# Recognizing a helical surface on a DUF1844 protein

A surface that mixes hydrocarbon with charge poses a double problem: a partner must cover the nonpolar groups without stranding the charged ones. This site, on a DUF1844 domain-containing protein from Acidobacteriota, places methionines and aromatic rings among glutamates and an arginine, mostly on helices and partly on a loop.

The target sequence, possibly one domain of the protein, is: MELSGHSAEELEMTFERFMASLYMTAMLQLGLMQEEGGKPRLDVIGARQTIDTLSLLSEKTKGNLTAAEENFLQNVLYELRMAYVEVTNALTRPPQAPIKGTGTR

The starting design, a 73-residue minibinder, is: SADRVRRYFRRHRLPFRWMARKLGGPEGDAAFERLSRAVEAGSPAAEPLFRAMRSKSSPIEQWLIDEALAPLQ

Predicted structure:
């Protein structure tokens, strides 16, 4: 393959490949993926910046994406926003404390 | 083509491991190792393992799997 041809399309950056690279970056920043042999590194600020970059791209590309690209971008945003909330809630949630009376929240 | 799949898998080892662990629960590490062995050996078993993972994956995960499978077509 490498010797017999030039696979420009295989190496070309596409919208989906760019979105996927940002997805993986945010997942690493959220500590949901970790590099082999590395320690988990939680970078909540960086993850928020990556998600905000995707939100900005969504706004700036509105009306200019194919249906497939639009759907892919929406899926990336939904997954990362859910993951961000889950991770940040786990970080800020205090241990569940006993409640003096029943029924009190 | 087997070499391309092997290089792609190694480059994106983290997302494939994460997918296997998420989907396989307690058997996730074993599922990942089975896939890894098939990919490294250039085995035809790699394709059905990728497809089994794909059938339970999110759209983004399916896209990642399809990128690994594309050179096999």
């Amino acid at each position: 393959m490498e010797l017999s041809g030039h696979s420009a399309e295989e190496l070309e950056m596409t919208f989906e490949r760019f979105m996927a690279s940002l997805y993986m970056t945010a997942m690493l920043q959220l500590g949901l993926m970790q590099e082999e042999g590395g320690k988990p590194r939680l970078d909540v600020i960086g993850a928020r910046q990556t998600i905000d970059t995707l939100s900005l791209l969504s706004e700036k590309t509105k009306g200019n994406l194919t249906a497939a690209e639009e759907n892919f971008l929406q899926n990336v945003l939904y997954e990362l926003r859910m993951a961000y909330v889950e991770v940040t809630n786990a970080l800020t949630r205090p241990p569940q404390a006993p409640i003096k009376g029943t029924g009190t929240r | 083509s087997a070499d391309r799949v092997r290089r792609y898998f190694r480059r994106h080892r983290l997302p494939f491991r994460w997918m296997a662990r998420k989907l396989g629960g307690p058997e996730g590490d074993a599922a990942f190792e089975r896939l890894s062995r098939a990919v490294e050996a250039g085995s035809p078993a790699a394709e059905p393992l990728f497809r089994a993972m794909r059938s339970k994956s999110s759209p983004i995960e399916q896209w990642l799997i399809d990128e690994a499978l594309a050179p096999l077509q």

All structures and binding outcomes here are computational predictions of the interface, and none has been measured by experiment. Each step mutates the parent, the best design up to that point.

## 1. I60L

Binder I60, on helix 4, lies against target Y23, F72, N75, V76 and E79. With leucine in its place, the design is far less likely to bind, by the model, and has no reliable docked structure. Leucine is the same size but branches farther from the backbone, so this hollow probably discriminates by shape.

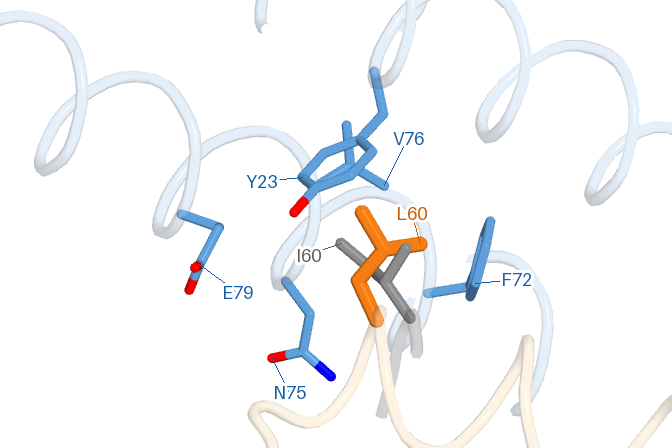
I60L beside target Y23, F72, N75, V76 and E79, with the old side chain gray, the new one orange and target residues blue. The close-ups each come from a single predicted structure, whose polar contacts are dashed; the description keeps to bonds found in a majority of the models.

## 2. R13E and E67N

Binder R13, on helix 1, forms a salt bridge with target E36, and binder E67, on helix 4, forms one with target R17. Reversing the first charge and removing the second is predicted to be very damaging. The binder's placement becomes uncertain, and this step cannot apportion the loss.

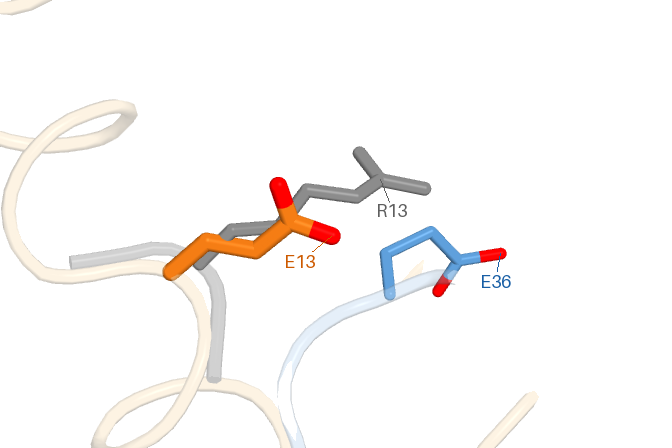
R13E beside target E36.

## 3. E67Y

Tyrosine replaces only the binder glutamate that pairs with target R17. Predicted affinity falls steeply, and no dependable complex emerges. An aromatic ring can stack against arginine, but here it apparently cannot stand in for a negative charge.

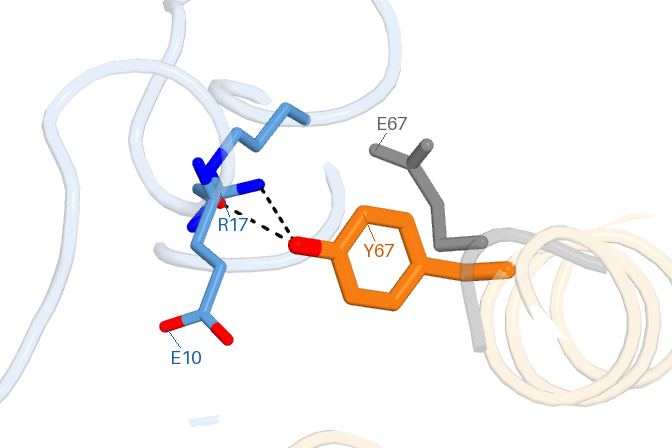
E67Y with target E10 and R17.

## 4. S55E and P71G

Neither binder S55, on helix 3, nor P71, on helix 4, has a lasting contact with the target. The calculation rates the double mutant about level with the parent, which is kept. The new residues also stay clear of the target, which probably explains the indifference.

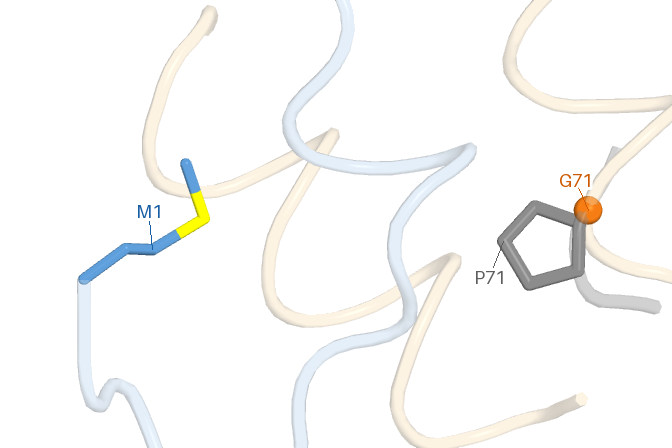
P71G with target M1.

## 5. R4F

Binder R4, on helix 1, sits near the like charge of target R17. Phenylalanine here gives a poorer predicted binder, with no trustworthy pose. Removing a repulsion might have been expected to help, and the contacts do not explain the loss.

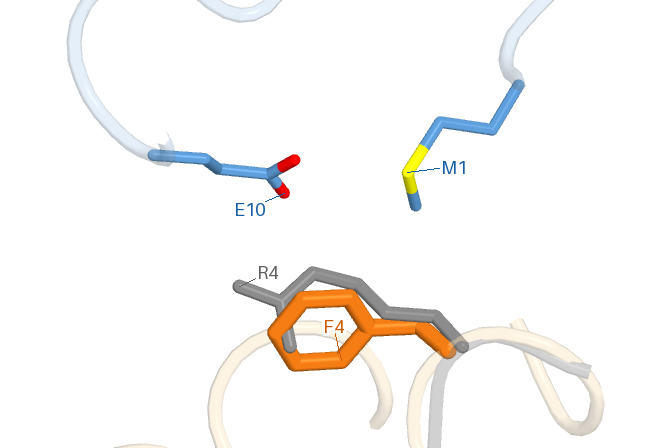
R4F, laid onto the parent's pose, with target M1 and E10.

## 6. E67N

Asparagine now replaces binder E67, the partner of target R17, with no accompanying mutation. The change is strongly disfavored by the calculation, and the docking is again uncertain. A shorter, neutral amide presumably cannot replace the ion pair. This mutation is enough to account for step 2, leaving the effect of R13E unknown.

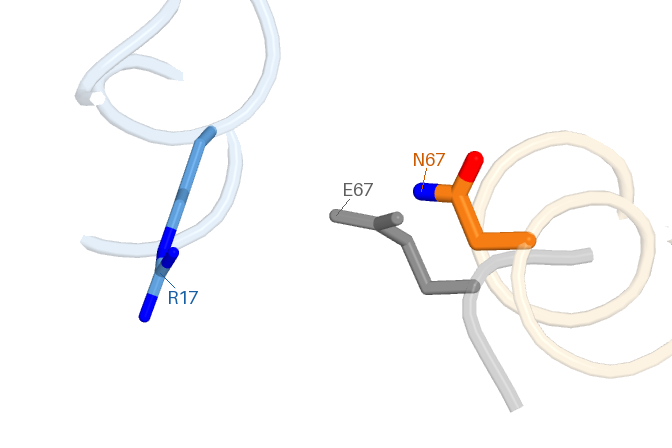
E67N beside target R17.

## 7. P59H

Binder P59, near the start of helix 4, rests on target N75. Histidine is predicted to be tolerated, without displacing the parent. It keeps that contact and adds a backbone hydrogen bond to target E79. Elsewhere, binder R17 bonds to the backbone of target Q34, and binder W18 leans on target L32. Extra contacts need not add up to a predicted gain.

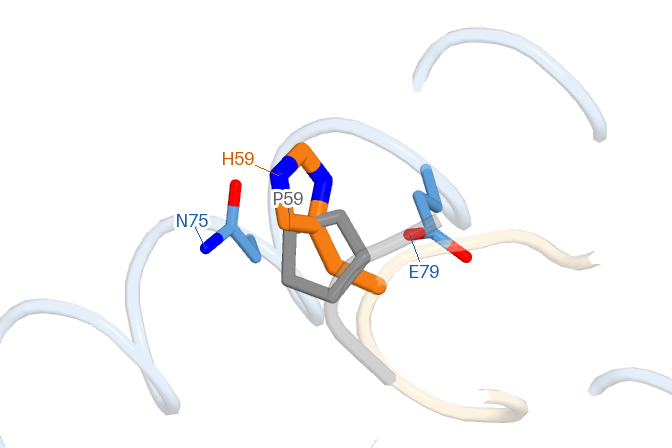
P59H with target N75 and E79.

## 8. L64F

Binder L64, on helix 4, touches target M24. With phenylalanine, predicted affinity rises sharply, and this design becomes the parent. The ring reaches target A20 and Y23 as well as M24, probably covering nonpolar surface that leucine leaves open. The gain comes despite lost packing between binder R13 and target E36, and between binder L14 and target Q34.

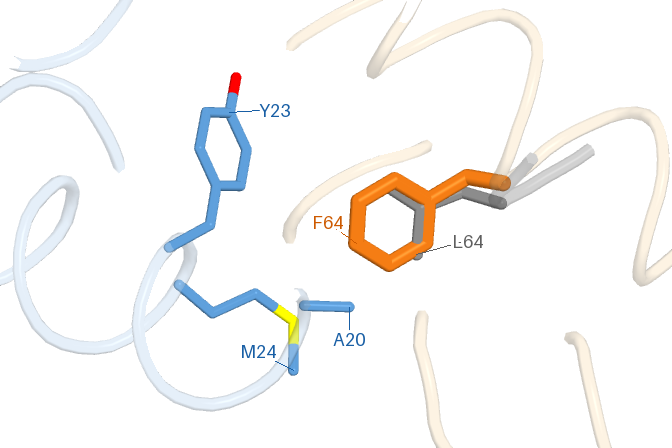
L64F with target A20, Y23 and M24.

## 9. R13T

In the new parent, binder R13 still pairs with target E36. Threonine leaves predicted affinity essentially unchanged, and the arginine is retained. T13 has no persistent target contact, while binder R11 gains a salt bridge to target E10. The original pair seems dispensable, perhaps because other arginines on helix 1 compensate.

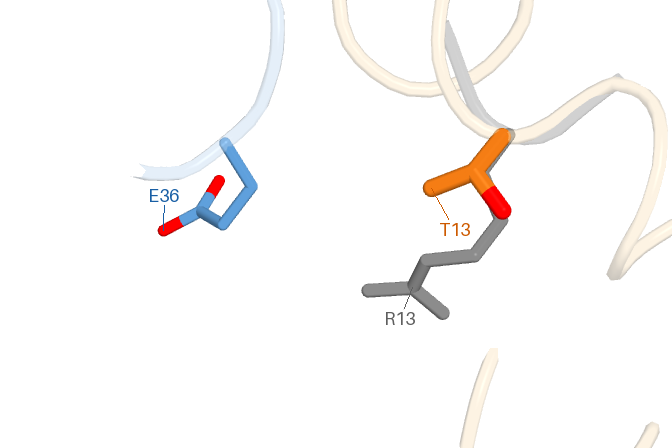
R13T beside target E36.

## 10. I60V

Valine shortens binder I60, the residue seated among target Y23, F72, N75, V76 and E79. The result is a better predicted binder and is carried forward. V60 keeps all those neighbors and adds a backbone hydrogen bond to E79. Binder R11 also pairs with target E10, while binder R17 loses its packing on target E36.

Valine, like isoleucine and unlike leucine, branches at the beta carbon. It may preserve the fit while letting the helix settle closer.

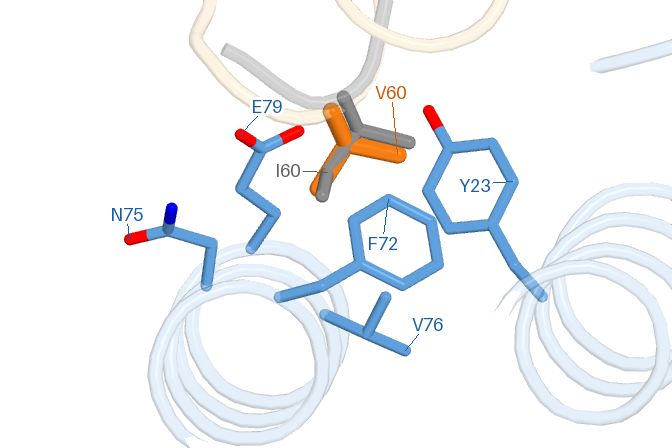
I60V among target Y23, F72, N75, V76 and E79.

## 11. L14A and P71L

Binder L14, on helix 1, lies against M33 and E35 in the target's loop, while binder P71 has no steady partner. Together the mutations are predicted to be advantageous, and both pass into the parent. A14 only grazes target M33 and Q34, and L71 remains off the interface. The contacts offer no clear explanation. Alanine and leucine both suit helices, but neither mutation can be credited separately.

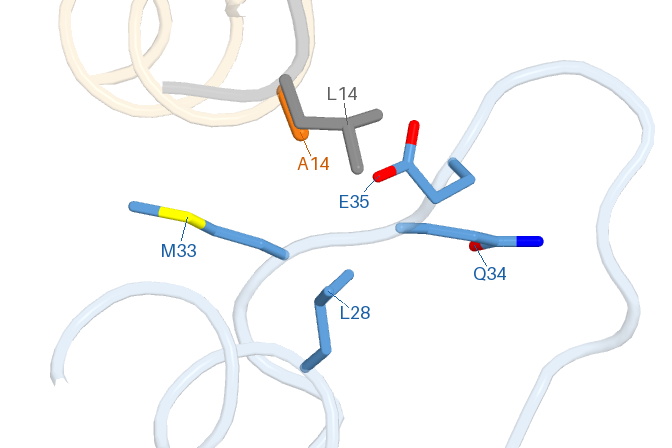
L14A with target L28, M33, Q34 and E35.

## 12. H12F

Binder H12, on helix 1, contacts target M24. By the model, the phenylalanine variant is about as likely to bind, so the parent stands. F12 spreads over target A20, S21 and M24, and binder R7 gains contacts with target E9. However, binder W18, V60 and F64 lose their hold on target L32, F72 and M24 respectively, and binder R4 nears target R17. Gains and losses may cancel.

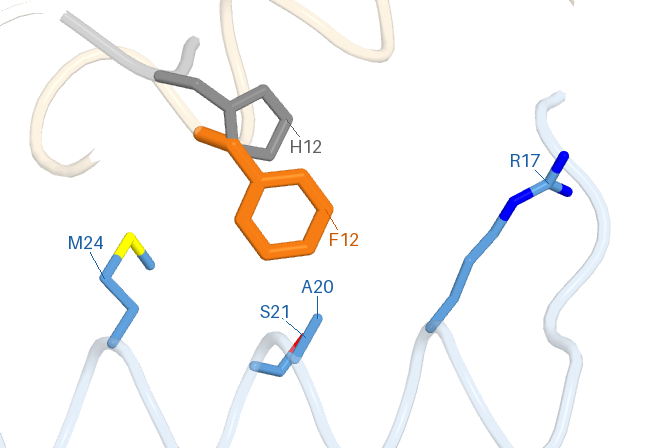
H12F with target R17, A20, S21 and M24.

## 13. R17K and V60N

The binder's own R17, on helix 1, forms a salt bridge with target E36, while binder V60 occupies the hollow by target Y23, F72 and V76. The double mutant is a much poorer predicted binder and cannot be placed reliably. Lysine preserves the charge, whereas asparagine brings a polar amide into largely nonpolar surroundings. V60N is thus the likelier cause, though it is not tested alone.

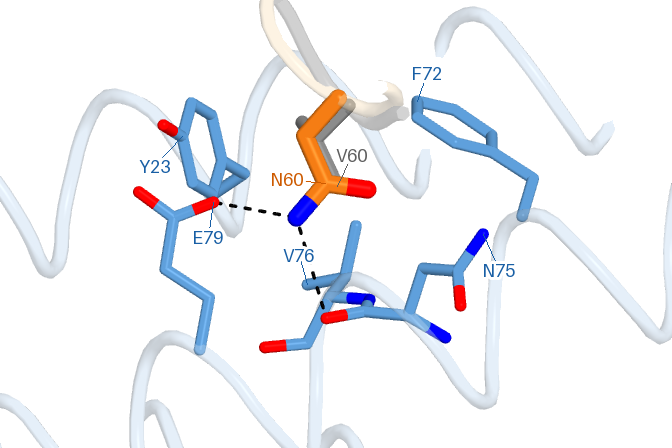
V60N among target Y23, F72, N75, V76 and E79.

## 14. P59A and E67A

Alanines replace binder P59, which touches target N75, and binder E67, which pairs with target R17. Predicted affinity falls. A59 still meets N75, but A67 makes no stable contact. The missing salt bridge is the probable cause, consistent with the other replacements of E67, although P59A may contribute.

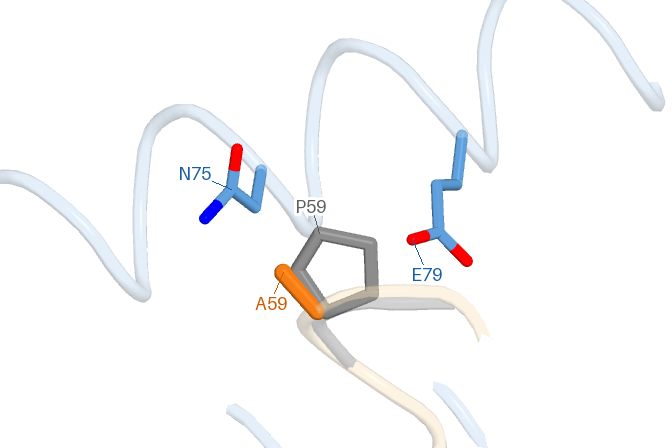
P59A with target N75 and E79.

## 15. W63V

Binder W63, on helix 4, spans target E16, R17, A20 and F72. Valine makes the design much less likely to bind, by the model. Only the F72 contact survives. The broad indole probably matters because it covers both nonpolar residues and the hydrocarbon stems of charged ones, a reach that valine lacks.

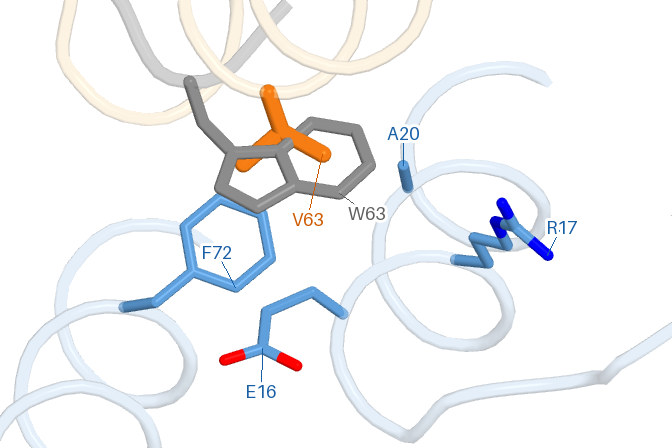
W63V with target E16, R17, A20 and F72.

## 16. P15L

Binder P15, on helix 1, nestles against target M24 and M33. Leucine is predicted to be tolerated, with no clear advantage, and is not adopted. It touches the same methionines, whose flexible side chains can probably accommodate either nonpolar shape.

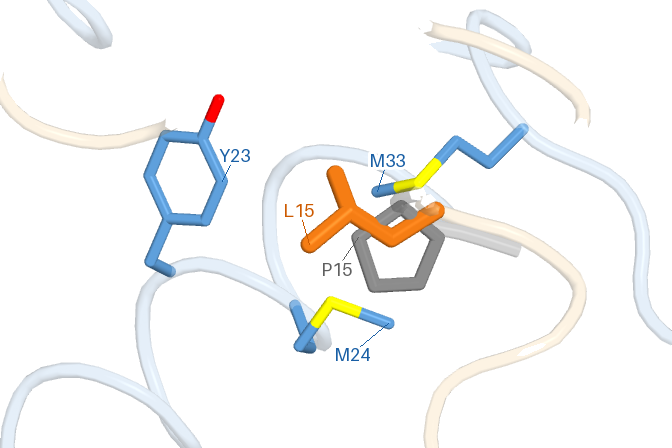
P15L with target Y23, M24 and M33.

## 17. R4L and F64E

Binder R4 now only brushes target H6 and E10, while binder F64 covers target A20, Y23 and M24. The pair of mutations is disfavored by the calculation. L4 skims target A8 and E9, and E64 keeps just a faint contact with A20. Trading a ring for a charge on a nonpolar patch plausibly explains the decline, but R4L may share in it, since R4F also lowers predicted affinity.

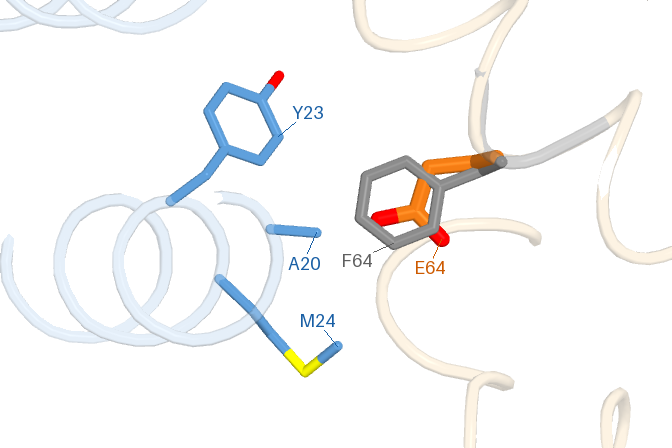
F64E with target A20, Y23 and M24.

## What the target asks of a binder

The best design comes from step 11 and carries L14A, I60V, L64F and P71L. It is a far better predicted binder than the start, with a confidently modelled interface.

Its sequence is: SADRVRRYFRRHRAPFRWMARKLGGPEGDAAFERLSRAVEAGSPAAEPLFRAMRSKSSPVEQWFIDEALALLQ

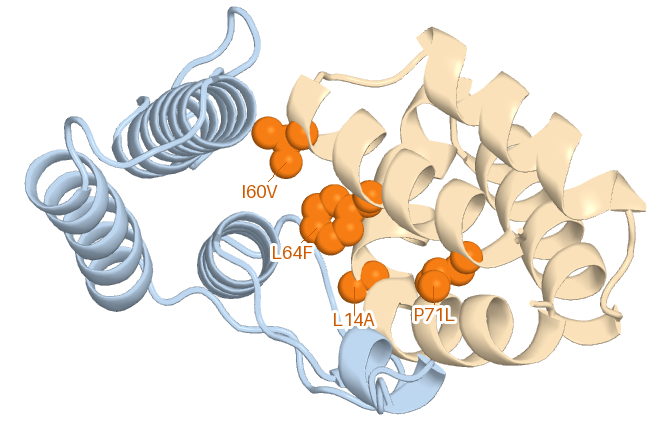
The final complex, with the target pale blue, the binder pale orange and side chains that differ from the start as orange spheres.

The predictions favor an interface carried by one face of binder helix 4. Position 60 suits a small, beta-branched hydrocarbon, with valine best among those tried, against target Y23, F72 and V76. Position 63 calls for a broad ring over target E16, R17, A20 and F72, and position 64 for phenylalanine over target A20, Y23 and M24. A glutamate at 67 answers target R17, while binder S58 and the backbone of V60 hydrogen-bond to target E79.

On helix 1, binder H12, P15 and W18 cover the patch formed by target M24, M27, L32 and M33, and arginines meet target E10 and E36. The calculation allows some latitude at binder positions 12, 13, 15 and 59, and favors A14 and L71 as a pair.

The predictions argue against leucine at 60, a small side chain at 63, loss of the negative charge at 67 and phenylalanine at 4. On the weaker evidence of double mutants, they also discourage a polar residue at 60 or a charged one at 64.